The target is an XRE family transcriptional regulator from Rhizobiaceae.

Target sequence: MATSKRKKADTDLGTMILRNIAATMERERERRGLNKKELAHLCEMTSPYYLRILDGSANPSLQVITRISTNLKIPLQELMMGQKSGNP

Starting minibinder: SEAEEILAEMETLTEAIKAAAKVMAEEGGEDPEDDEANAKYNEPDESFLERFQELMLRYLEAKAKKKKKQ

Predicted complex (target, then binder):
């Protein structure tokens, strides 16, 4: 398996948001007491795809990101930032 | 403060992102789990994510600066 650096143009940018999404989804999963399969199903995705989100190899579209926000009832800004907005 | 202004800009941008995502969904998306093949179609306005990330980076810098001044 070849490990490459982040793609130069936008990879640090996209990786940061994706990491925030993954962390937020995991935090919500644990808060709800769900396993990863159950959380993925709530977001209308397969477990393997969810695992790709967690390890950073997925590239979800705006449609997927917004669906996660809707289905988990997490504000989109919080999902993308990885934290609640406006708090210290 | 600068951090609060940036948060407000991000809130406005997330509304634009939701609107863009809705249009994408209405136009019929590709397989949502083949996002490598969909990347060029699922980036209808890459500026939204780039702008959000830029604001997020500015927010983190402003937050770090404010924390040091406290």
């Amino acid at each position: 398996m070849a490990t490459s650096k982040r793609k130069k143009a936008d990879t640090d940018l996209g990786t940061m948001i994706l990491r925030n999404i993954a962390a937020t989804m995991e935090r919500e999963r644990e808060r709800r007491g769900l396993n990863k399969k159950e959380l993925a199903h709530l977001c209308e995705m397969t477990s393997p795809y969810y695992l790709r989100i967690l390890d950073g190899s997925a590239n979800p579209s705006l449609q997927v990101i917004t669906r996660i926000s809707t289905n988990l009832k997490i504000p989109l800004q919080e999902l993308m930032m990885g934290q609640k907005s406006g708090n210290p | 403060s600068e951090a609060e202004e940036i948060l407000a800009e991000m809130e406005t941008l997330t509304e634009a992102i939701k609107a863009a995502a809705k249009v994408m969904a209405e136009e019929g998306g590709e397989d949502p789990e083949d996002d490598e093949a969909n990347a060029k179609y699922n980036e209808p306005d890459e500026s939204f994510l780039e702008r959000f990330q830029e604001l997020m980076l500015r927010y983190l810098e402003a937050k770090a600066k404010k924390k040091k001044k406290q």

Every structure and effect on binding here is a computed estimate, presumably reasonable but never measured.

The first variant changes the binder's glutamate 33 to glutamine, tyrosine 59 to arginine and lysine 63 to phenylalanine, and the predicted effect is highly unfavorable. Glu33 had hydrogen-bonded to target Thr46, Tyr59 had rested against target Met81, and Lys63 had no steady partner. The variant cannot be placed reliably, so the cause is unclear, and the starting design remains the incumbent.

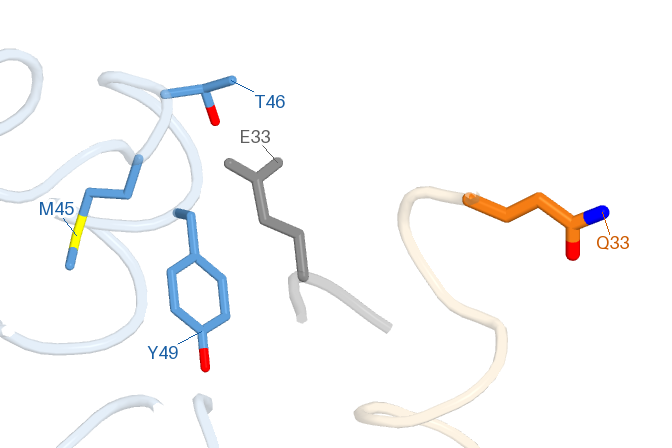
Glutamate 33 to glutamine, overlaid on the earlier pose near target Met45, Thr46 and Tyr49, with the old side chain gray, the new one orange and the target's residues blue. In every panel, a dashed line is a polar contact in that particular model; only those that persist from model to model count as bonds in the text.

Relative to the incumbent, changing glutamate 33 to leucine, asparagine 42 to histidine and leucine 60 to tyrosine leaves the predicted association about the same. Leucine gives up the hydrogen bonds to target Thr46 and His42 only grazes target Ser61, but Tyr60 settles against target Met16. Binder Asp35 trades its old polar partners for Thr46. Gains may offset losses, and nothing is kept.

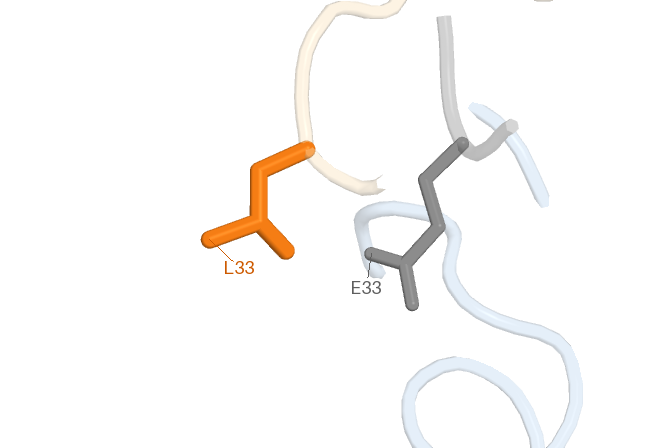
Glutamate 33 to leucine, with the old binder overlaid on the new pose and no target residue close enough to draw.

If the binder changes phenylalanine 52 to serine, leucine 60 to phenylalanine and lysine 63 to asparagine, the complex is expected to form far less readily. Of the three, only Phe52 had been firmly engaged, against target Gln77, Met80 and Met81. No trustworthy pose emerges, but a small polar serine probably cannot cover those greasy methionines.

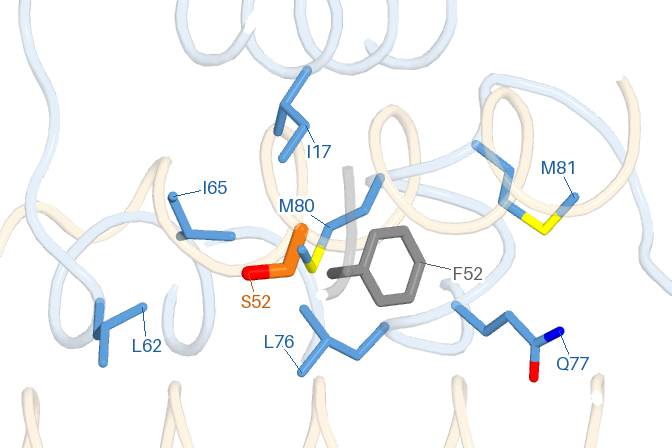
Phenylalanine 52 to serine, overlaid on the earlier pose among target residues including Gln77, Met80 and Met81.

The predicted effect on affinity of phenylalanine 48 to tyrosine with glutamine 53 to glycine is beneficial. Tyr48 leans on target Leu62, where phenylalanine had no steady contact. Gly53 only brushes target Leu13 and Met16, which glutamine had pressed against, while binder Leu49 moves from target Leu62 to Leu18 and Ile65. Removing a side chain may let the helix seat better, though neither mutation is tested alone. Both carry forward.

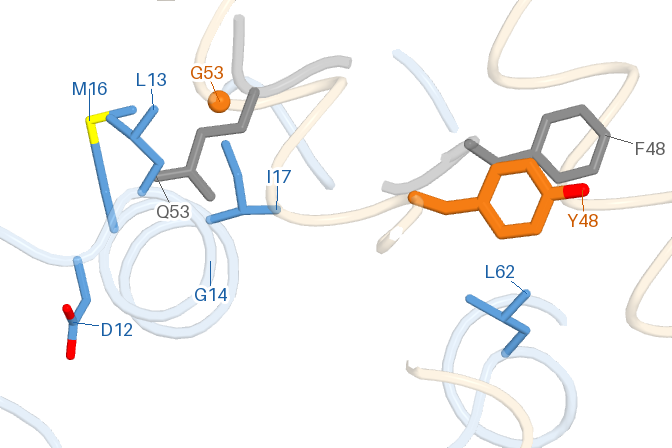
Glutamine 53 to glycine and phenylalanine 48 to tyrosine, near target Leu13, Met16, Ile17 and Leu62.

Carrying tyrosine 48 to phenylalanine, glutamate 54 to lysine and leucine 57 to asparagine, the binder has a weaker modelled interaction than the incumbent. Positions 48 and 54 keep their partners, but Asn57 scarcely reaches target Leu13 and Met16, which leucine had covered. A polar amide is plausibly a poor match for that hydrophobic pair.

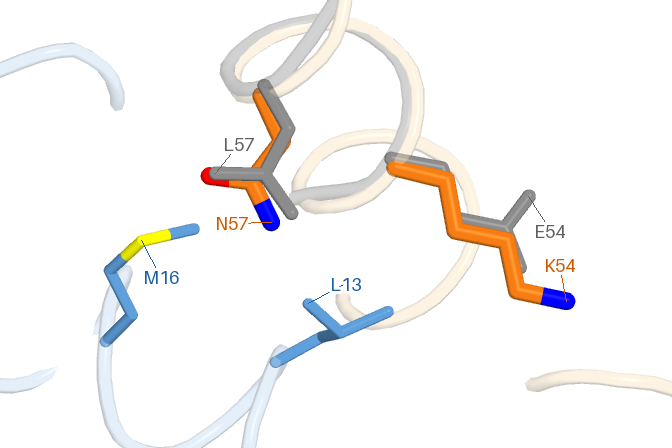
Leucine 57 to asparagine and glutamate 54 to lysine, beside target Leu13 and Met16.

Next come alanine 25 to asparagine, proline 32 to histidine and tyrosine 48 to phenylalanine, computed to be very unfavorable for binding. Asn25 gains a hydrogen bond to target Gln63 and Phe48 stays on target Leu62, but the pose shifts and binder Glu33 loses its bonds to target Thr46. The rigid proline may have been holding the loop in position.

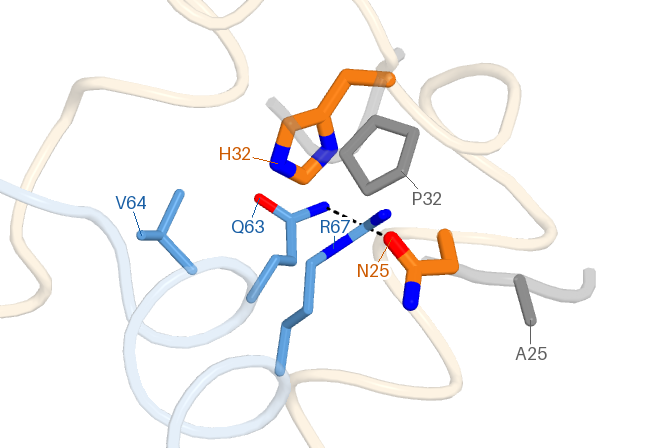
Proline 32 to histidine and alanine 25 to asparagine near target Gln63, Val64 and Arg67, with the old binder overlaid on the new pose.

Compared with the incumbent, mutating glutamate 33 to lysine, asparagine 38 to histidine and alanine 39 to glycine hardly alters the predicted association. Position 33 lets go of target Thr46 and Tyr49, position 38 leaves target Ser61, and Gly39 just skims target Asn59. Binder Asp35 also loses its salt bridge to target Arg52. These contacts seem dispensable, and the incumbent stays.

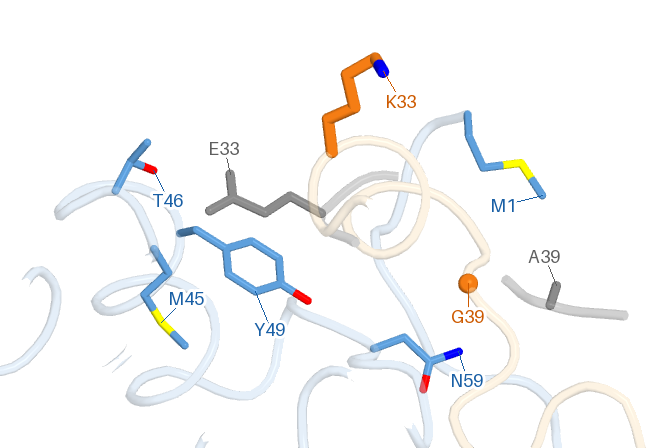
Glutamate 33 to lysine and alanine 39 to glycine, near target Thr46, Tyr49 and Asn59.

With isoleucine 17 to threonine, glutamate 54 to aspartate and leucine 57 to methionine, the complex is predicted to form much less readily. Ile17 had nestled among target Leu62, Leu76 and Met80, and the other two had met target Leu13. The new pose is uncertain, but putting a smaller, polar threonine in that hydrophobic cluster is a likely cost.

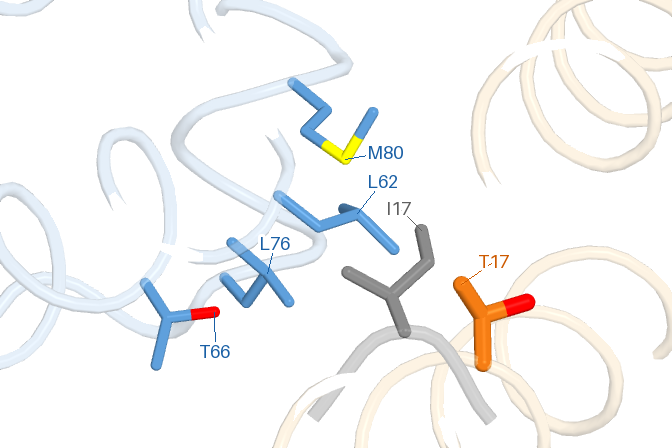
Isoleucine 17 to threonine, among target Leu62, Thr66, Leu76 and Met80.

For glutamate 11 to aspartate, glutamate 36 to glutamine and phenylalanine 52 to tryptophan, the expected effect on affinity is detrimental. The first two positions make little or no contact either way. Trp52 keeps target Ile17, Gln77 and Met80 but loses Met81, and binder Leu7 parts from both Gln77 and Met81. The larger ring may crowd this site.

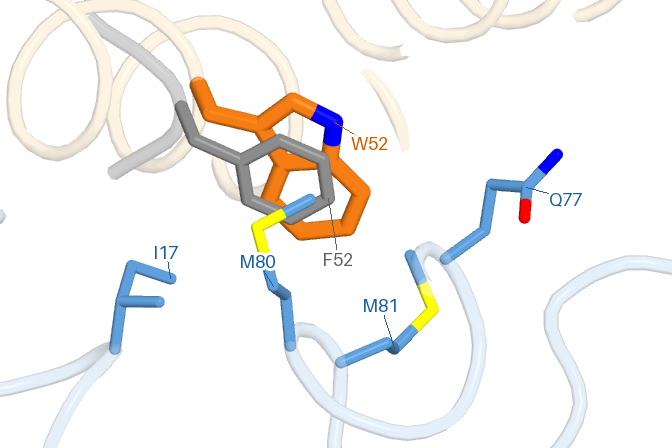
Phenylalanine 52 to tryptophan, with target Ile17, Gln77, Met80 and Met81.

A variant carrying alanine 25 to threonine, glutamate 33 to glutamine and asparagine 38 to lysine roughly matches the incumbent in predicted strength and is not kept. Thr25 gains a hydrogen bond to target Gln63, while Gln33 loses those to target Thr46 and Lys38 leaves target Ser61. Since glutamine is tolerated here, the first variant's trouble more likely lay at position 59 or 63.

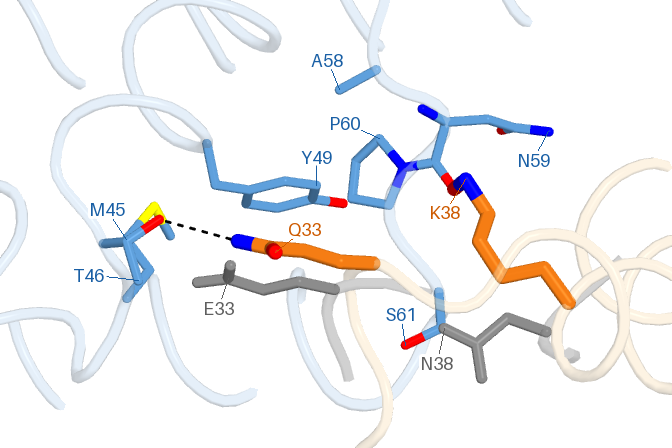
Glutamate 33 to glutamine and asparagine 38 to lysine, near target Thr46, Tyr49, Asn59 and Ser61.

Alanine 21 to tyrosine comes paired with alanine 39 to glycine, and the modelled effect is strongly unfavorable. Ala21 had fitted against target Leu62 and Thr66. Tyrosine keeps only Leu62, and binder Leu49 slips off target Leu18 and Ile65. Gly39 was tolerated earlier, which points to excess bulk at position 21.

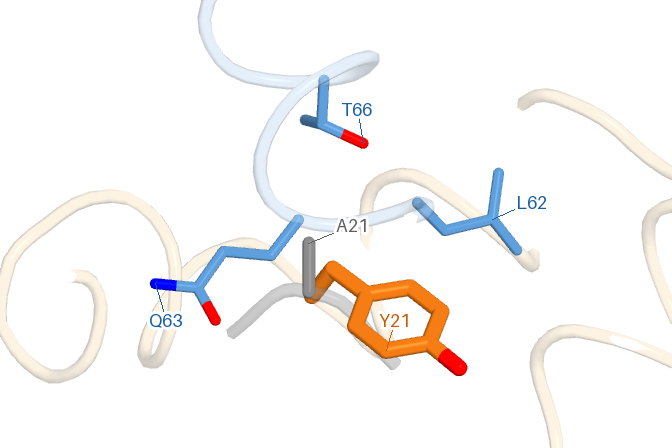
Alanine 21 to tyrosine, beside target Leu62, Gln63 and Thr66.

Against the incumbent, glutamate 54 to alanine with tyrosine 59 to tryptophan leaves the computed association essentially unchanged. Ala54 loosens the contact with target Leu13, while Trp59 holds target Met81 and adds Gln83. Position 59 apparently accepts either ring, but neither mutation is adopted.

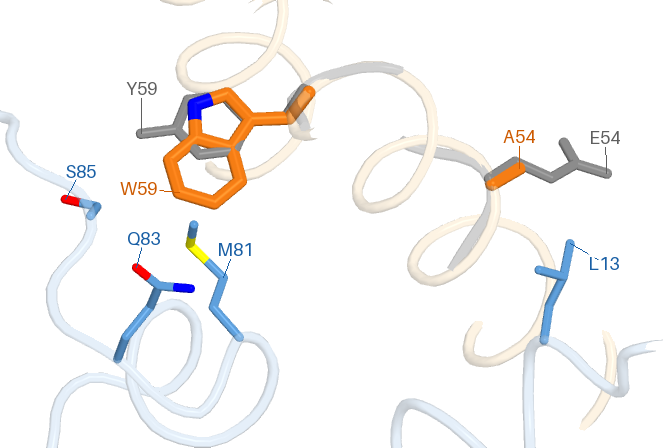
Tyrosine 59 to tryptophan and glutamate 54 to alanine, with target Leu13, Met81, Gln83 and Ser85.

If the binder takes leucine 7 to proline and tyrosine 48 to phenylalanine, its complex is expected to form far less readily. Tyr48 had touched target Leu62, while Leu7 had lain against target Met81 and hydrogen-bonded through its backbone to target Gln77. There is no dependable pose to inspect, but proline tends to break helices and could disrupt both of Leu7's contacts.

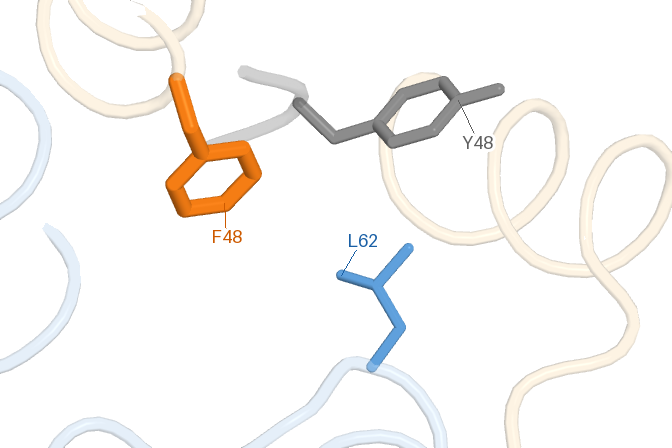
Tyrosine 48 to phenylalanine, overlaid on the earlier pose beside target Leu62.

Predicted affinity benefits from glutamate 11 to tyrosine, aspartate 35 to glutamate and glutamate 46 to lysine. The contacts do not explain why. Glu35 repeats aspartate's interactions with target Tyr49, Arg52, Ala58 and Asn59, position 11 still only grazes target Gln77, and position 46 has no steady partner. Binder Glu33 does pick up target Met45. All three mutations join the incumbent.

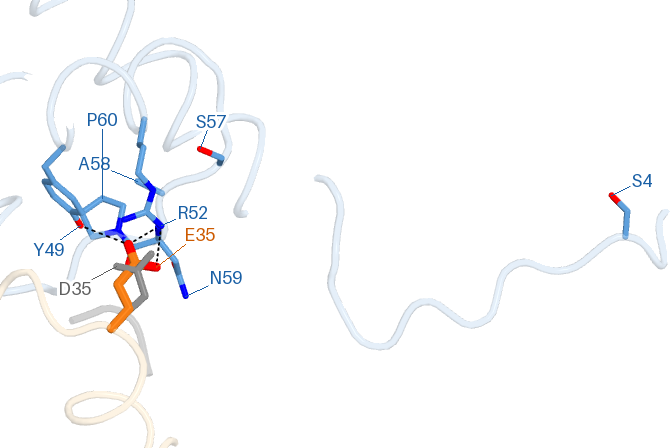
Aspartate 35 to glutamate, near target Tyr49, Arg52, Ala58 and Asn59.

Carrying methionine 24 to glutamine, glutamate 50 to asparagine and methionine 56 to leucine, the binder forms a stronger predicted interaction and becomes the incumbent. Asn50 hydrogen-bonds to the backbone of target Gly14, which glutamate had merely brushed. Gln24 stays on target Gln63, and Leu56 keeps target Met81 but drops Met16. Binder Asn42 and Asp45 gain hydrogen bonds to target Asn59 and the Leu62 backbone, respectively. The new bonds may explain the gain, though no single mutation can claim it.

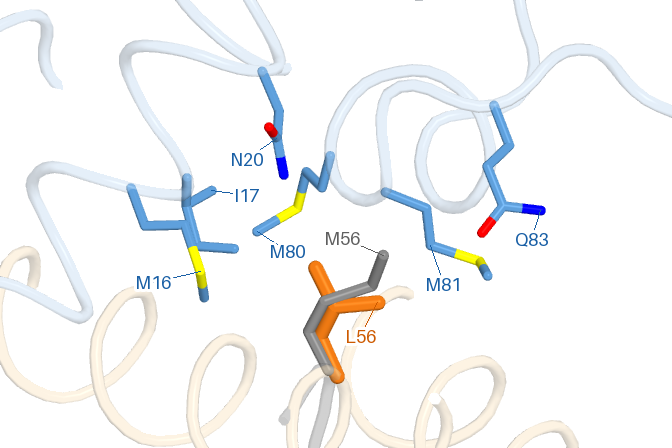
Methionine 56 to leucine, near target Met16, Ile17, Met80 and Met81.

Tyrosine 11 to lysine, glutamine 24 to arginine and tyrosine 48 to phenylalanine are together predicted to be neutral for binding, and are not kept. Arg24 adds a contact with target Leu62, while the other two positions behave as before. This suggests that Phe48 was not the main problem in the earlier variants that carried it.

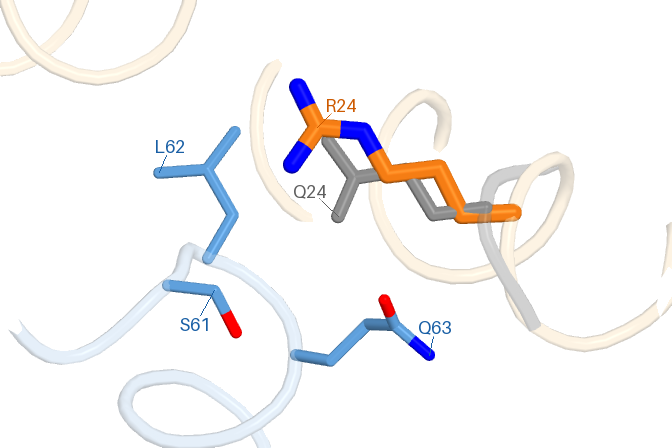
Glutamine 24 to arginine, beside target Ser61, Leu62 and Gln63.

After alanine 21 to glycine and asparagine 38 to alanine, the complex is predicted to form much less readily. Asn38 had no steady contact in the incumbent, whereas Ala21 sat against target Leu62, Gln63 and Thr66. The variant finds no convincing pose, perhaps because glycine removes a snug methyl group and loosens the helix.

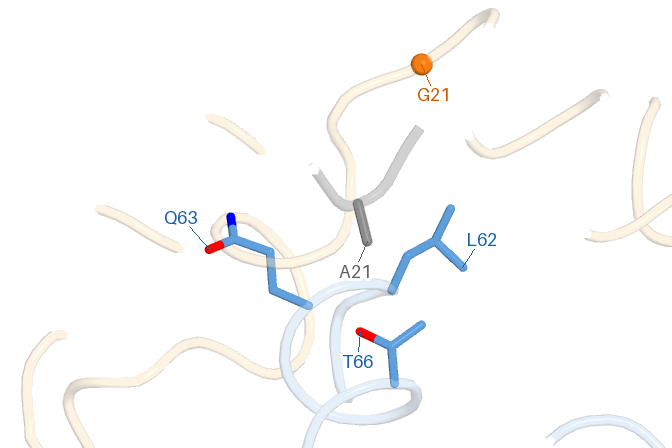
Alanine 21 to glycine, overlaid on the earlier pose beside target Leu62, Gln63 and Thr66.

The expected effect on affinity of threonine 14 to alanine with glutamate 54 to valine is severely detrimental. Thr14 had met target Leu76 and Gln77, and Glu54 had met target Leu13. With no reliable pose, the cause stays open: alanine may leave a gap at position 14, and although position 54 tolerated alanine earlier, branched valine suits a helix less well.

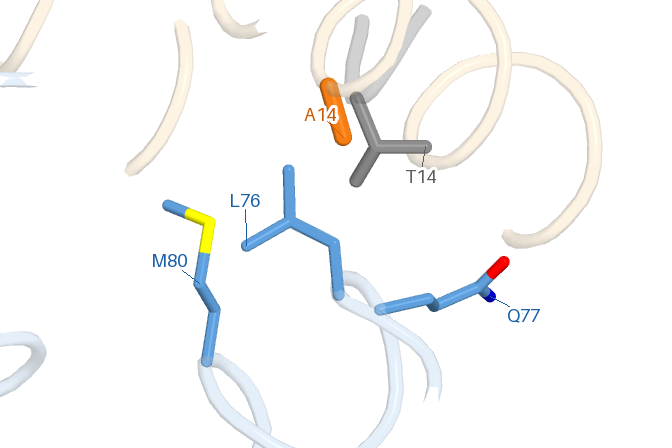
Threonine 14 to alanine, overlaid on the earlier pose near target Leu76, Gln77 and Met80.

The best design carries Tyr11, Gln24, Glu35, Lys46, Tyr48, Asn50, Gly53 and Leu56. It is predicted to be far better than the start, with a confidently modelled interface.

Final sequence: SEAEEILAEMYTLTEAIKAAAKVQAEEGGEDPEDEEANAKYNEPDKSYLNRFGELLLRYLEAKAKKKKKQ

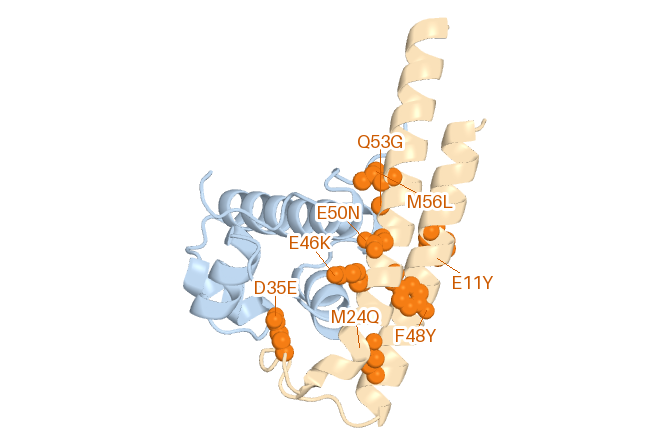
The whole final complex, with the target pale blue, the binder pale orange and the side chains that differ from the start as orange spheres.

The predictions favor a binder that covers this target's hydrophobic surface with closely fitted side chains. On the binder's first helix, that means Leu7 on target Met81, Thr14 on target Leu76 and Gln77, Ile17 among target Leu62, Leu76 and Met80, and an alanine-sized residue at 21. On the second, it means Phe52 on target Met80 and Met81, Leu49 on target Leu18 and Ile65, Leu57 on target Leu13 and Met16, and aromatic rings at 48 and 59.

Around that core, the favored design has a tiny residue at 53 and polar side chains at 35, 45 and 50 that hydrogen-bond to the target's backbone, while loop position 33 tolerates varied chemistry. Because the mutations came in groups, the warnings are inferences: avoid polar residues at 17, 52 and 57, extra bulk at 21 and 52, trimming 14 or 21, and proline at 7.